The target is a CENP-V/GFA domain-containing protein from Dikarya.

Target sequence: MSYTGSCYCKEIQYELALNSPEEEARTSICYCENCKRWTGSAFGITIKVPRESFRITKGNTAKHVSANNNSRLFREFCGACGSGILEYGEQAMDKFRYITYGSIDQPDMFPPKGEFFCKYKESWMPEVPGMYLAPFQHRRSVAKLIVFS

Starting minibinder sequence: GKIGLTEKQARRLLQMPLQEAKDELAKHVRRQAGGEVAEQIAKLIQKLSADQLEELIVAAAARPMTPQELLDFAFQILSQ

Modelled complex:
């Protein structure tokens, strides 16, 4: 089945060819500082998909490359409107693409399944029910005082 | 098999200098699973920042994971 997405101005458009999103894709919420700064939000949300499932059908993305511990991280966005489209690390680029959640046309097909870097989650944010590793991830404010168990 | 850390193992790793913790975790992964996927995880560990390594240790201590599950977790961490 084919799913679609675009940037804000529609100059970048893409397609996801997935038979079963529940099995082939994985949406995650990330609270790390890089995700916050890149998105201008309290978190980032990306949909991990197989590399071969994703293709740009209209336009050409602009690309930002950053270094992180001798590993490159690529973020692709629309050069006209600034909307993020996808990202991928050098280590996973031959296997996966991480699509920005807000760019997809069928968001209800890709509910979040996990959270990363919860120690940076802002204290005013609610808990997201049913998240993988949620108990460990939500102990950020007391991490220094709580023995791992 | 599966790859996991006890609470004691995780706490010990979190108190080590960064490079030493990487080396010990990589050795642990190779011992618990072996094989090509475990070797990929061991190599990725060397690329992690301190914050990223902590996230991986916490994940491995939360529950045992198959080598593929842990590899996918590491890929996600490195794609942030």
């Amino acid at each position: 089945m084919s799913y679609t997405g675009s940037c804000y101005c529609k100059e970048i458009q893409y397609e996801l060819a997935l038979n079963s999103p529940e099995e082939e894709a994985r949406t995650s919420i990330c609270y790390c500082e890089n995700c916050k700064r890149w998105t201008g939000s309290a978190f980032g949300i990306t949909i991990k998909v197989p590399r071969e499932s994703f293709r740009i059908t209209k336009g050409n993305t602009a690309k930002h490359v950053s270094a992180n511990n001798n590993s490159r991280l690529f973020r692709e966005f629309c050069g006209a409107c600034g909307s993020g489209i996808l990202e991928y690390g050098e280590q996973a680029m031959d296997k996966f693409r991480y699509i920005t959640y807000g760019s997809i046309d069928q968001p209800d097909m890709f509910p979040p399944k996990g959270e990363f870097f919860c120690k940076y989650k802002e204290s005013w944010m609610p808990e997201v029910p049913g998240m993988y590793l949620a108990p460990f991830q939500h102990r950020r404010s007391v991490a220094k005082l709580i023995v791992f168990s | 098999g599966k790859i996991g850390l006890t609470e004691k193992q995780a706490r010990r790793l979190l108190q080590m200098p960064l490079q030493e913790a990487k080396d010990e975790l990589a050795k642990h992964v190779r011992r618990q699973a072996g094989g090509e996927v475990a070797e990929q995880i061991a190599k990725l560990i060397q690329k992690l920042s301190a914050d990223q390594l902590e996230e991986l240790i916490v994940a491995a201590a939360a529950r045992p994971m198959t080598p593929q599950e842990l590899l996918d977790f590491a890929f996600q961490i490195l794609s942030q």

All structures and outcomes described here are computed rather than measured, and real binding may differ.

Problem: The binder's Gln76, in helix 5, rests against target Tyr98 and Phe116. Is binding preserved in the Q76N mutant?

Solution: Yes, it is predicted to be essentially preserved, and the starting design remains the parent. The binder shifts, and Asn76 hydrogen-bonds to target Lys48 and Tyr98 while still touching Phe116. The shorter amide seems to compensate by finding polar partners.

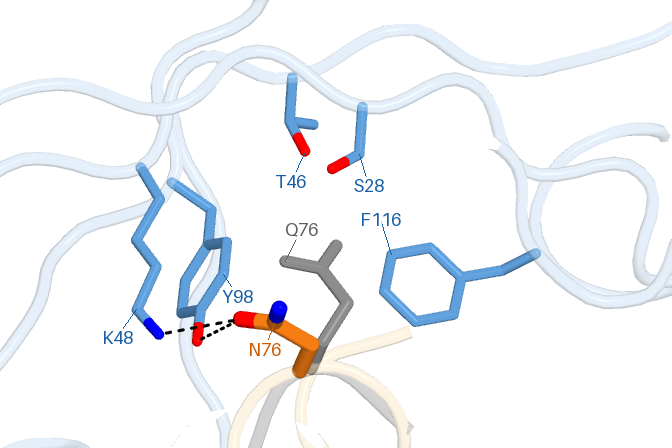
Q76N, with the old side chain in gray, the new one in orange, and target residues including Lys48, Tyr98 and Phe116 in blue. The close-ups each come from a single predicted structure, whose polar contacts are dashed; a bond that most other predictions lack is treated as absent in the text.

Problem: Met65, in a binder loop, has no stable contact with the target. Is M65W predicted to be the better binder?

Solution: No, it is predicted to be comparable, so the parent stays. Trp65 only grazes target Leu133. The binder repositions, gaining a salt bridge to target Lys95 but losing some packing elsewhere, changes that may cancel out.

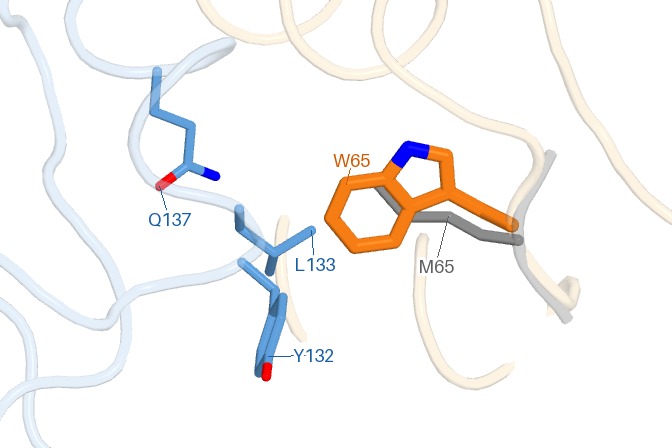
M65W beside target Tyr132, Leu133 and Gln137.

Problem: The binder's Lys47, in helix 3, lies against target Gln91. Rank K47V against the parent: which binds more strongly?

Solution: The mutant is predicted to be far stronger and becomes the parent. Val47 only brushes target Asn70 and Gln91, so new contacts do not explain the gain. A long, charged side chain may be costly to fit here, where a compact one sits easily.

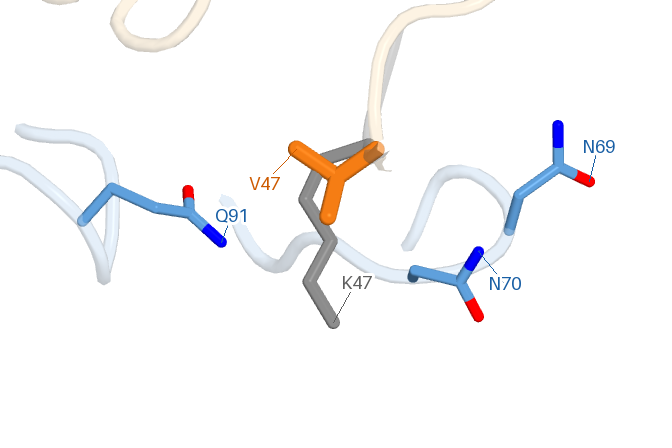
K47V with target Asn69, Asn70 and Gln91.

Problem: Neither Ala59, in binder helix 4, nor the loop residue Met65 consistently touches the target. Is binding preserved in A59I+M65Y?

Solution: Predicted binding is preserved and improved, and both substitutions are carried forward. Ile59 packs against target Phe116, Tyr65 lightly touches target Pro135, and the binder's Phe73 and Gln76 now reach target Arg26. Burying more nonpolar surface plausibly helps, though neither substitution is tested alone.

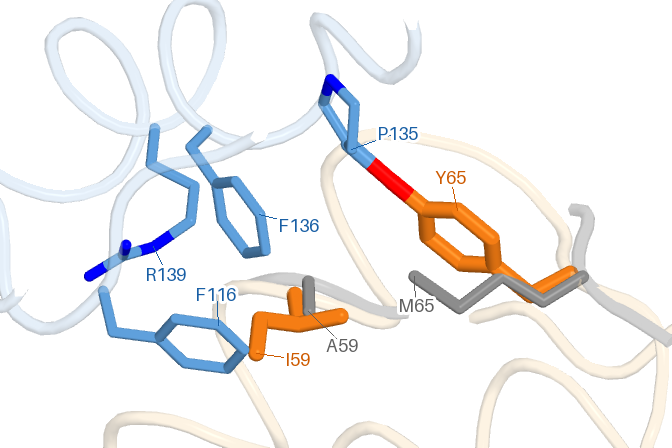
A59I+M65Y near target Phe116, Pro135 and Phe136.

Problem: The binder's Gln76 now hydrogen-bonds to target Arg26 and Thr46 and sits against Tyr98 and Phe116. Is Q76W predicted to bind better?

Solution: No, it is predicted to be far worse, and the parent is kept. Trp76 contacts target Ser28, Cys30, Tyr98 and Phe116, but the hydrogen bonds disappear, the binder moves, and its Ile77 loses target Phe116. Given the earlier tolerance of asparagine, this site appears to suit a modest polar side chain better than a bulky ring.

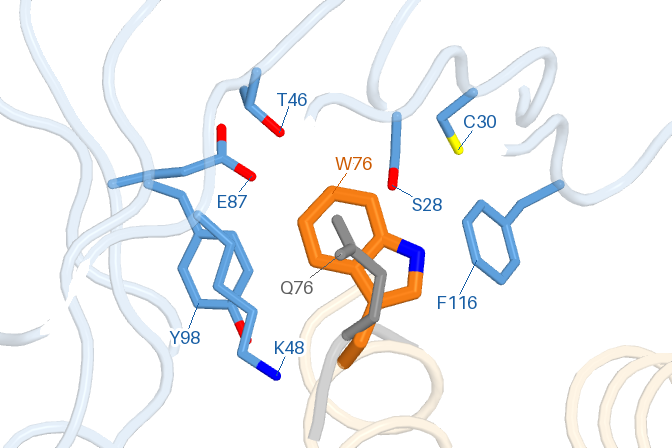
Q76W among target Ser28, Cys30, Thr46, Tyr98 and Phe116.

Problem: Ser49, in a binder loop, just reaches target Asn69. Which binds more strongly, S49K or the parent?

Solution: Neither; they look equivalent in the prediction, and the parent stays. Lys49 skims target Asn68, while binder Gln76 loses its hydrogen bond to target Thr46. Such a peripheral lysine probably remains mostly in water.

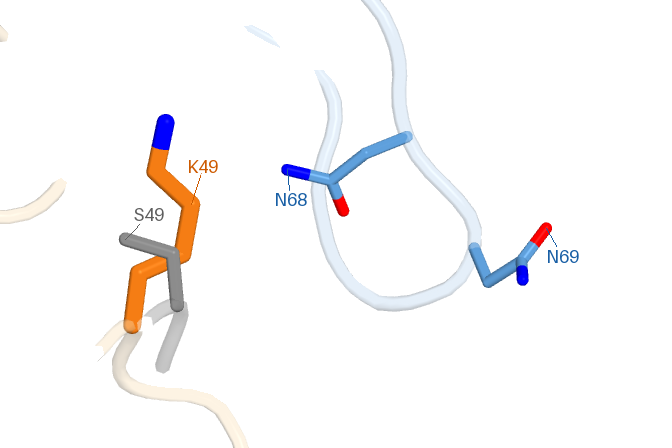
S49K next to target Asn68 and Asn69.

Problem: In binder helix 5, Ile77 packs against target Phe116 and Phe117, and Leu78 against target Gln91. Does I77N+L78F preserve binding?

Solution: No, predicted binding is greatly reduced, and the pair is dropped. The mutant cannot be placed reliably on the target, so its contacts are unknown. Asparagine may be a poor partner for the aromatic rings, or phenylalanine may crowd its surroundings; the effects cannot be separated.

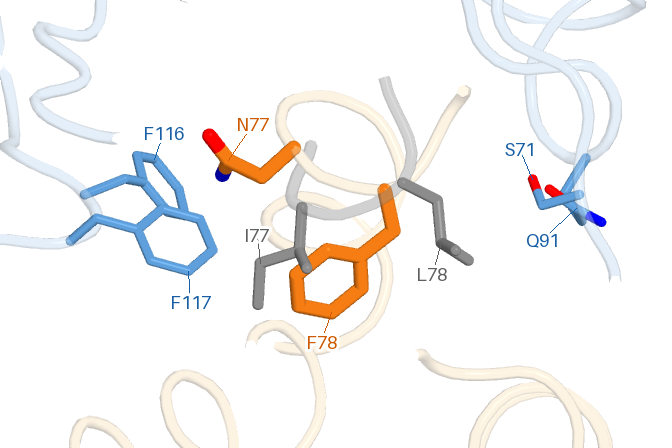
I77N+L78F laid onto the parent's pose, with target Ser71, Gln91, Phe116 and Phe117.

Problem: L78K changes only the binder's Leu78, which leans on target Gln91. Is this mutant predicted to be the better binder?

Solution: No, it is predicted to be worse, so leucine stays. Lys78 hydrogen-bonds to the backbone of target Asn69 and touches Ser71. The binder shifts, gaining contact with target Phe136, but its Leu44 leaves target Gln91 and its Phe75 leaves target Lys95 and Phe96. The new contacts apparently fail to repay the lost packing.

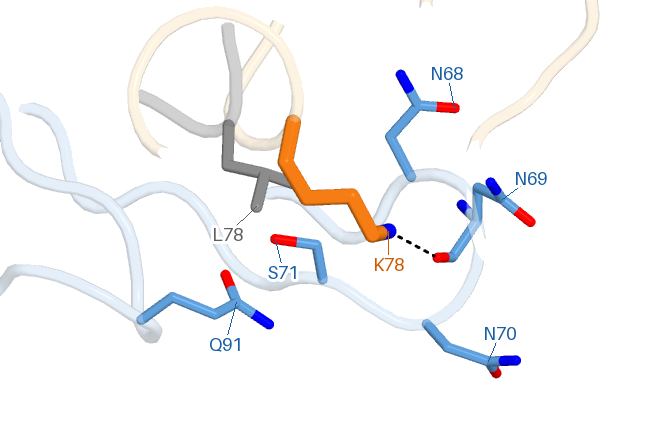
L78K with target Asn69, Ser71 and Gln91.

Problem: The binder's Val58, in helix 4, rests on target Arg139, and its loop residue Arg63 grazes target Leu133 and Pro135. How does V58I+R63E rank against the parent?

Solution: Their computed binding is about equal, and the parent is unchanged. Ile58 makes only faint contact with target Val142 and Ala143, and Glu63 has no lasting partner. Both positions seem to lie outside the core of the interface.

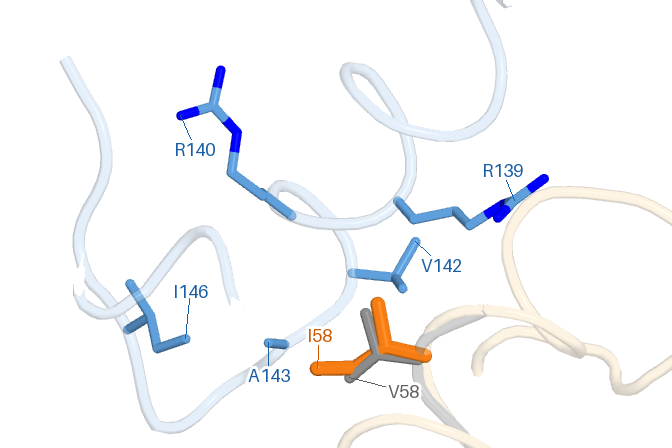
V58I near target Arg139, Val142 and Ala143.

Problem: Asp72, in binder helix 5, forms a salt bridge with target Lys48, and the binder's terminal Gln80 lies against target Cys30 and Cys35. Is binding preserved in D72Y+Q80M?

Solution: Yes, it is expected to be essentially preserved, though the pair is not adopted. Tyr72 packs against target Phe96. Met80 touches both cysteines and target Phe116 and Phe117, and its backbone hydrogen-bonds to target Asn34. The added packing may offset the loss of the salt bridge and of binder Gln76's hydrogen bonds.

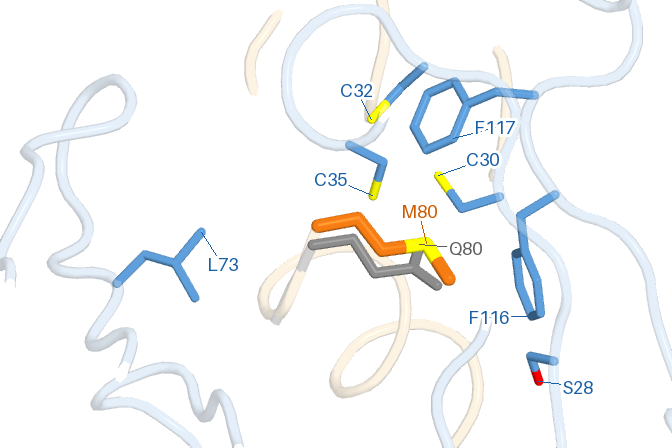
Q80M among target Cys30, Cys35, Phe116 and Phe117.

Problem: The binder's Ser49 brushes target Asn69, and its Val58 packs against target Arg139. Is S49D+V58D predicted to bind better?

Solution: Yes, it is predicted to be better and becomes the parent. Asp49 lightly touches target Asn68 and Asn70, while Asp58 holds no stable contact, so the contacts offer little explanation. Extra negative charge might complement target Lys119 and Arg139 at a distance, but neither substitution can be credited individually.

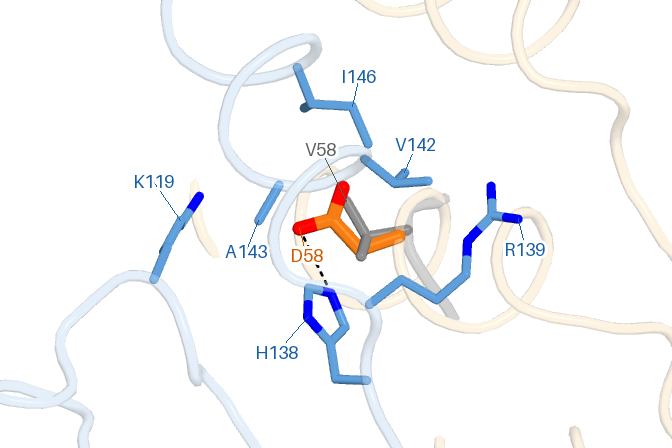
V58D with target Lys119, His138 and Arg139.

Problem: Lys22, in binder helix 2, just reaches target Asn70, and the binder's Tyr65 now rests on target Pro135. Which binds more strongly, K22G+Y65G or the parent?

Solution: Neither; they are modelled as equivalent, and the parent stays. The glycines make no persistent contacts, the binder shifts, and its Gln76 loses the hydrogen bond to target Thr46. Both removed side chains appear dispensable in this design.

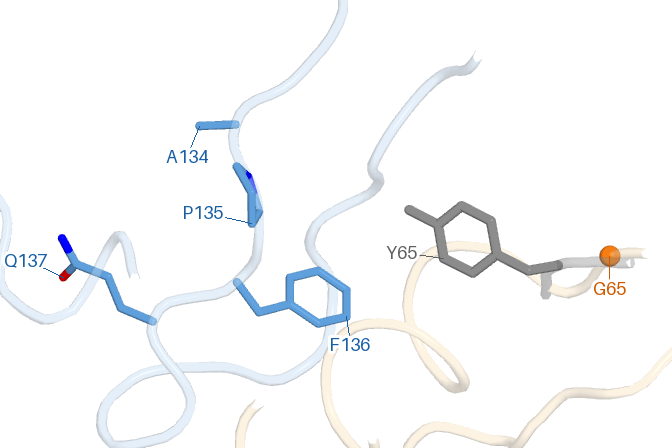
Y65G beside target Ala134, Pro135 and Phe136.

Problem: The binder's loop residue Arg63 now skims target Ala134 and Phe136. Is binding preserved in R63W?

Solution: Yes, predicted binding is essentially unchanged, and arginine is retained. Trp63 packs against target Pro135. Aromatic rings often pair well with proline, but this contact may be too exposed to add much.

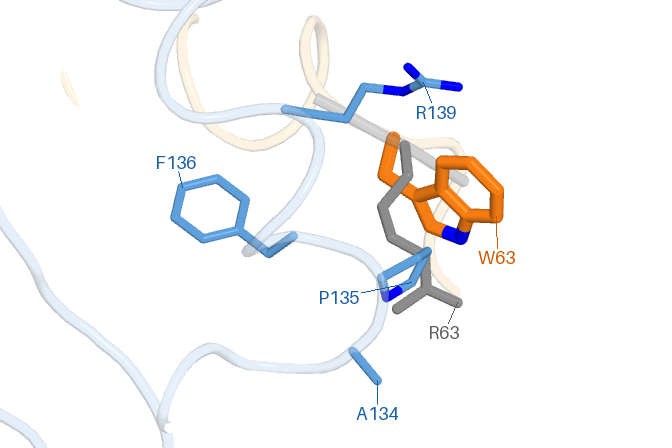
R63W near target Ala134, Pro135 and Phe136.

Problem: Leu48, in a binder loop, grazes target Asn70, and Gln52, in binder helix 4, grazes target Phe117. Is L48H+Q52V predicted to be the better binder?

Solution: No, it is predicted to be worse and is set aside. His48 and Val52 keep the same light contacts. Elsewhere some packing is gained and the hydrogen bond to target Thr46 is lost, which leaves the decline unexplained. Histidine might disturb the binder's own packing, or valine might weaken its helix.

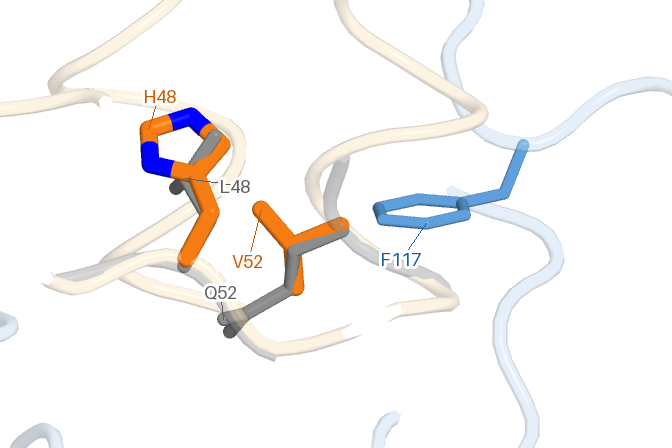
L48H+Q52V with target Phe117.

Problem: Glu55, in binder helix 4, lies against target Phe116 and Phe117 and hydrogen-bonds to the latter's backbone, while binder Asp58 has no regular partner. How does E55D+D58E rank against the parent?

Solution: The parent is predicted to bind far more strongly and is kept. No trustworthy placement emerges for the mutant. Since net charge is unchanged, geometry is the likelier cause: Asp55 may be too short to reach the target backbone, although an effect of Glu58 cannot be excluded.

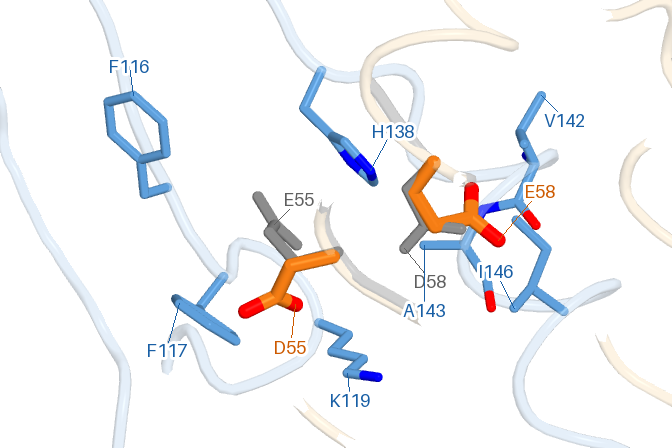
E55D+D58E laid onto the parent's pose, with target Phe116, Phe117, Lys119 and His138.

Problem: The binder's Val47 now touches target Asn70 and hydrogen-bonds to it through its own backbone. Binder Glu55 contacts target Phe116 and Phe117, including the Phe117 backbone. Is binding preserved in V47H+E55Y?

Solution: No, it is predicted to fall sharply, and the parent stands. His47 hydrogen-bonds to target Gln91 and the Asn70 backbone, and Tyr55 keeps the glutamate's contacts. The binder's Gln80 gains hydrogen bonds, but its Ile59 loses target Phe116 and its Gln76 loses target Thr46. Either larger side chain could be upsetting the fit despite the added bonds.

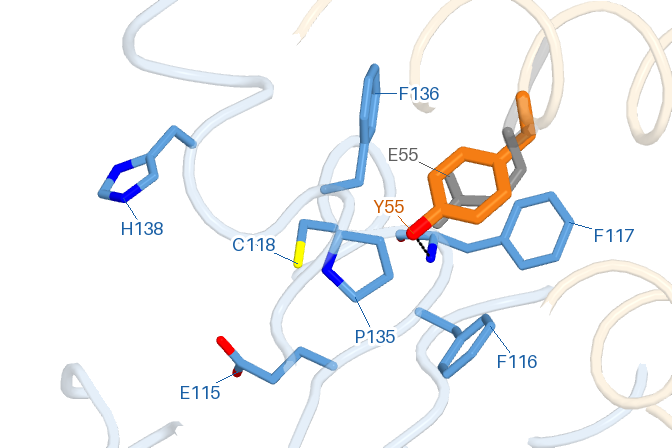
E55Y among target Glu115, Phe116, Phe117 and Phe136.

The best design overall carries K47V+S49D+V58D+A59I+M65Y. Its interface is modelled with confidence, and it is predicted to bind far better than the starting design.

Final sequence: GKIGLTEKQARRLLQMPLQEAKDELAKHVRRQAGGEVAEQIAKLIQVLDADQLEELIDIAAARPYTPQELLDFAFQILSQ

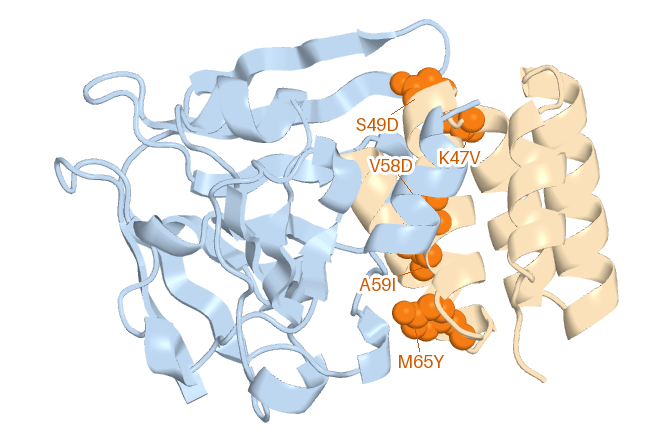
The final complex, with the target in pale blue, the binder in pale orange, and side chains that differ from the start as orange spheres.

The predictions favor a binder whose helices 4 and 5 cover target Phe116 and Phe117, using nonpolar Ile59, Phe73 and Ile77 together with a Glu55 long enough to reach the target backbone. Alongside, binder Leu44, Phe75 and Leu78 pack around target Gln91, and an amide at binder position 76 fits beside target Tyr98. Polar contacts complete the modelled interface: binder Asp51 and Glu54 pair with target Lys119, and binder Ser79 hydrogen-bonds to the backbone of target Gly89, though no mutant tests these residues.

The predictions also favor a compact valine at binder position 47, the largest single gain, and aspartates at 49 and 58 taken together. Binder positions 22, 63, 65, 72 and 80 tolerate the replacements tried. They argue against tryptophan at 76, lysine at 47 or 78, and the pairs I77N+L78F, L48H+Q52V, E55D+D58E and V47H+E55Y. On this target, keeping the central packing intact is expected to matter more than adding contacts around its edge.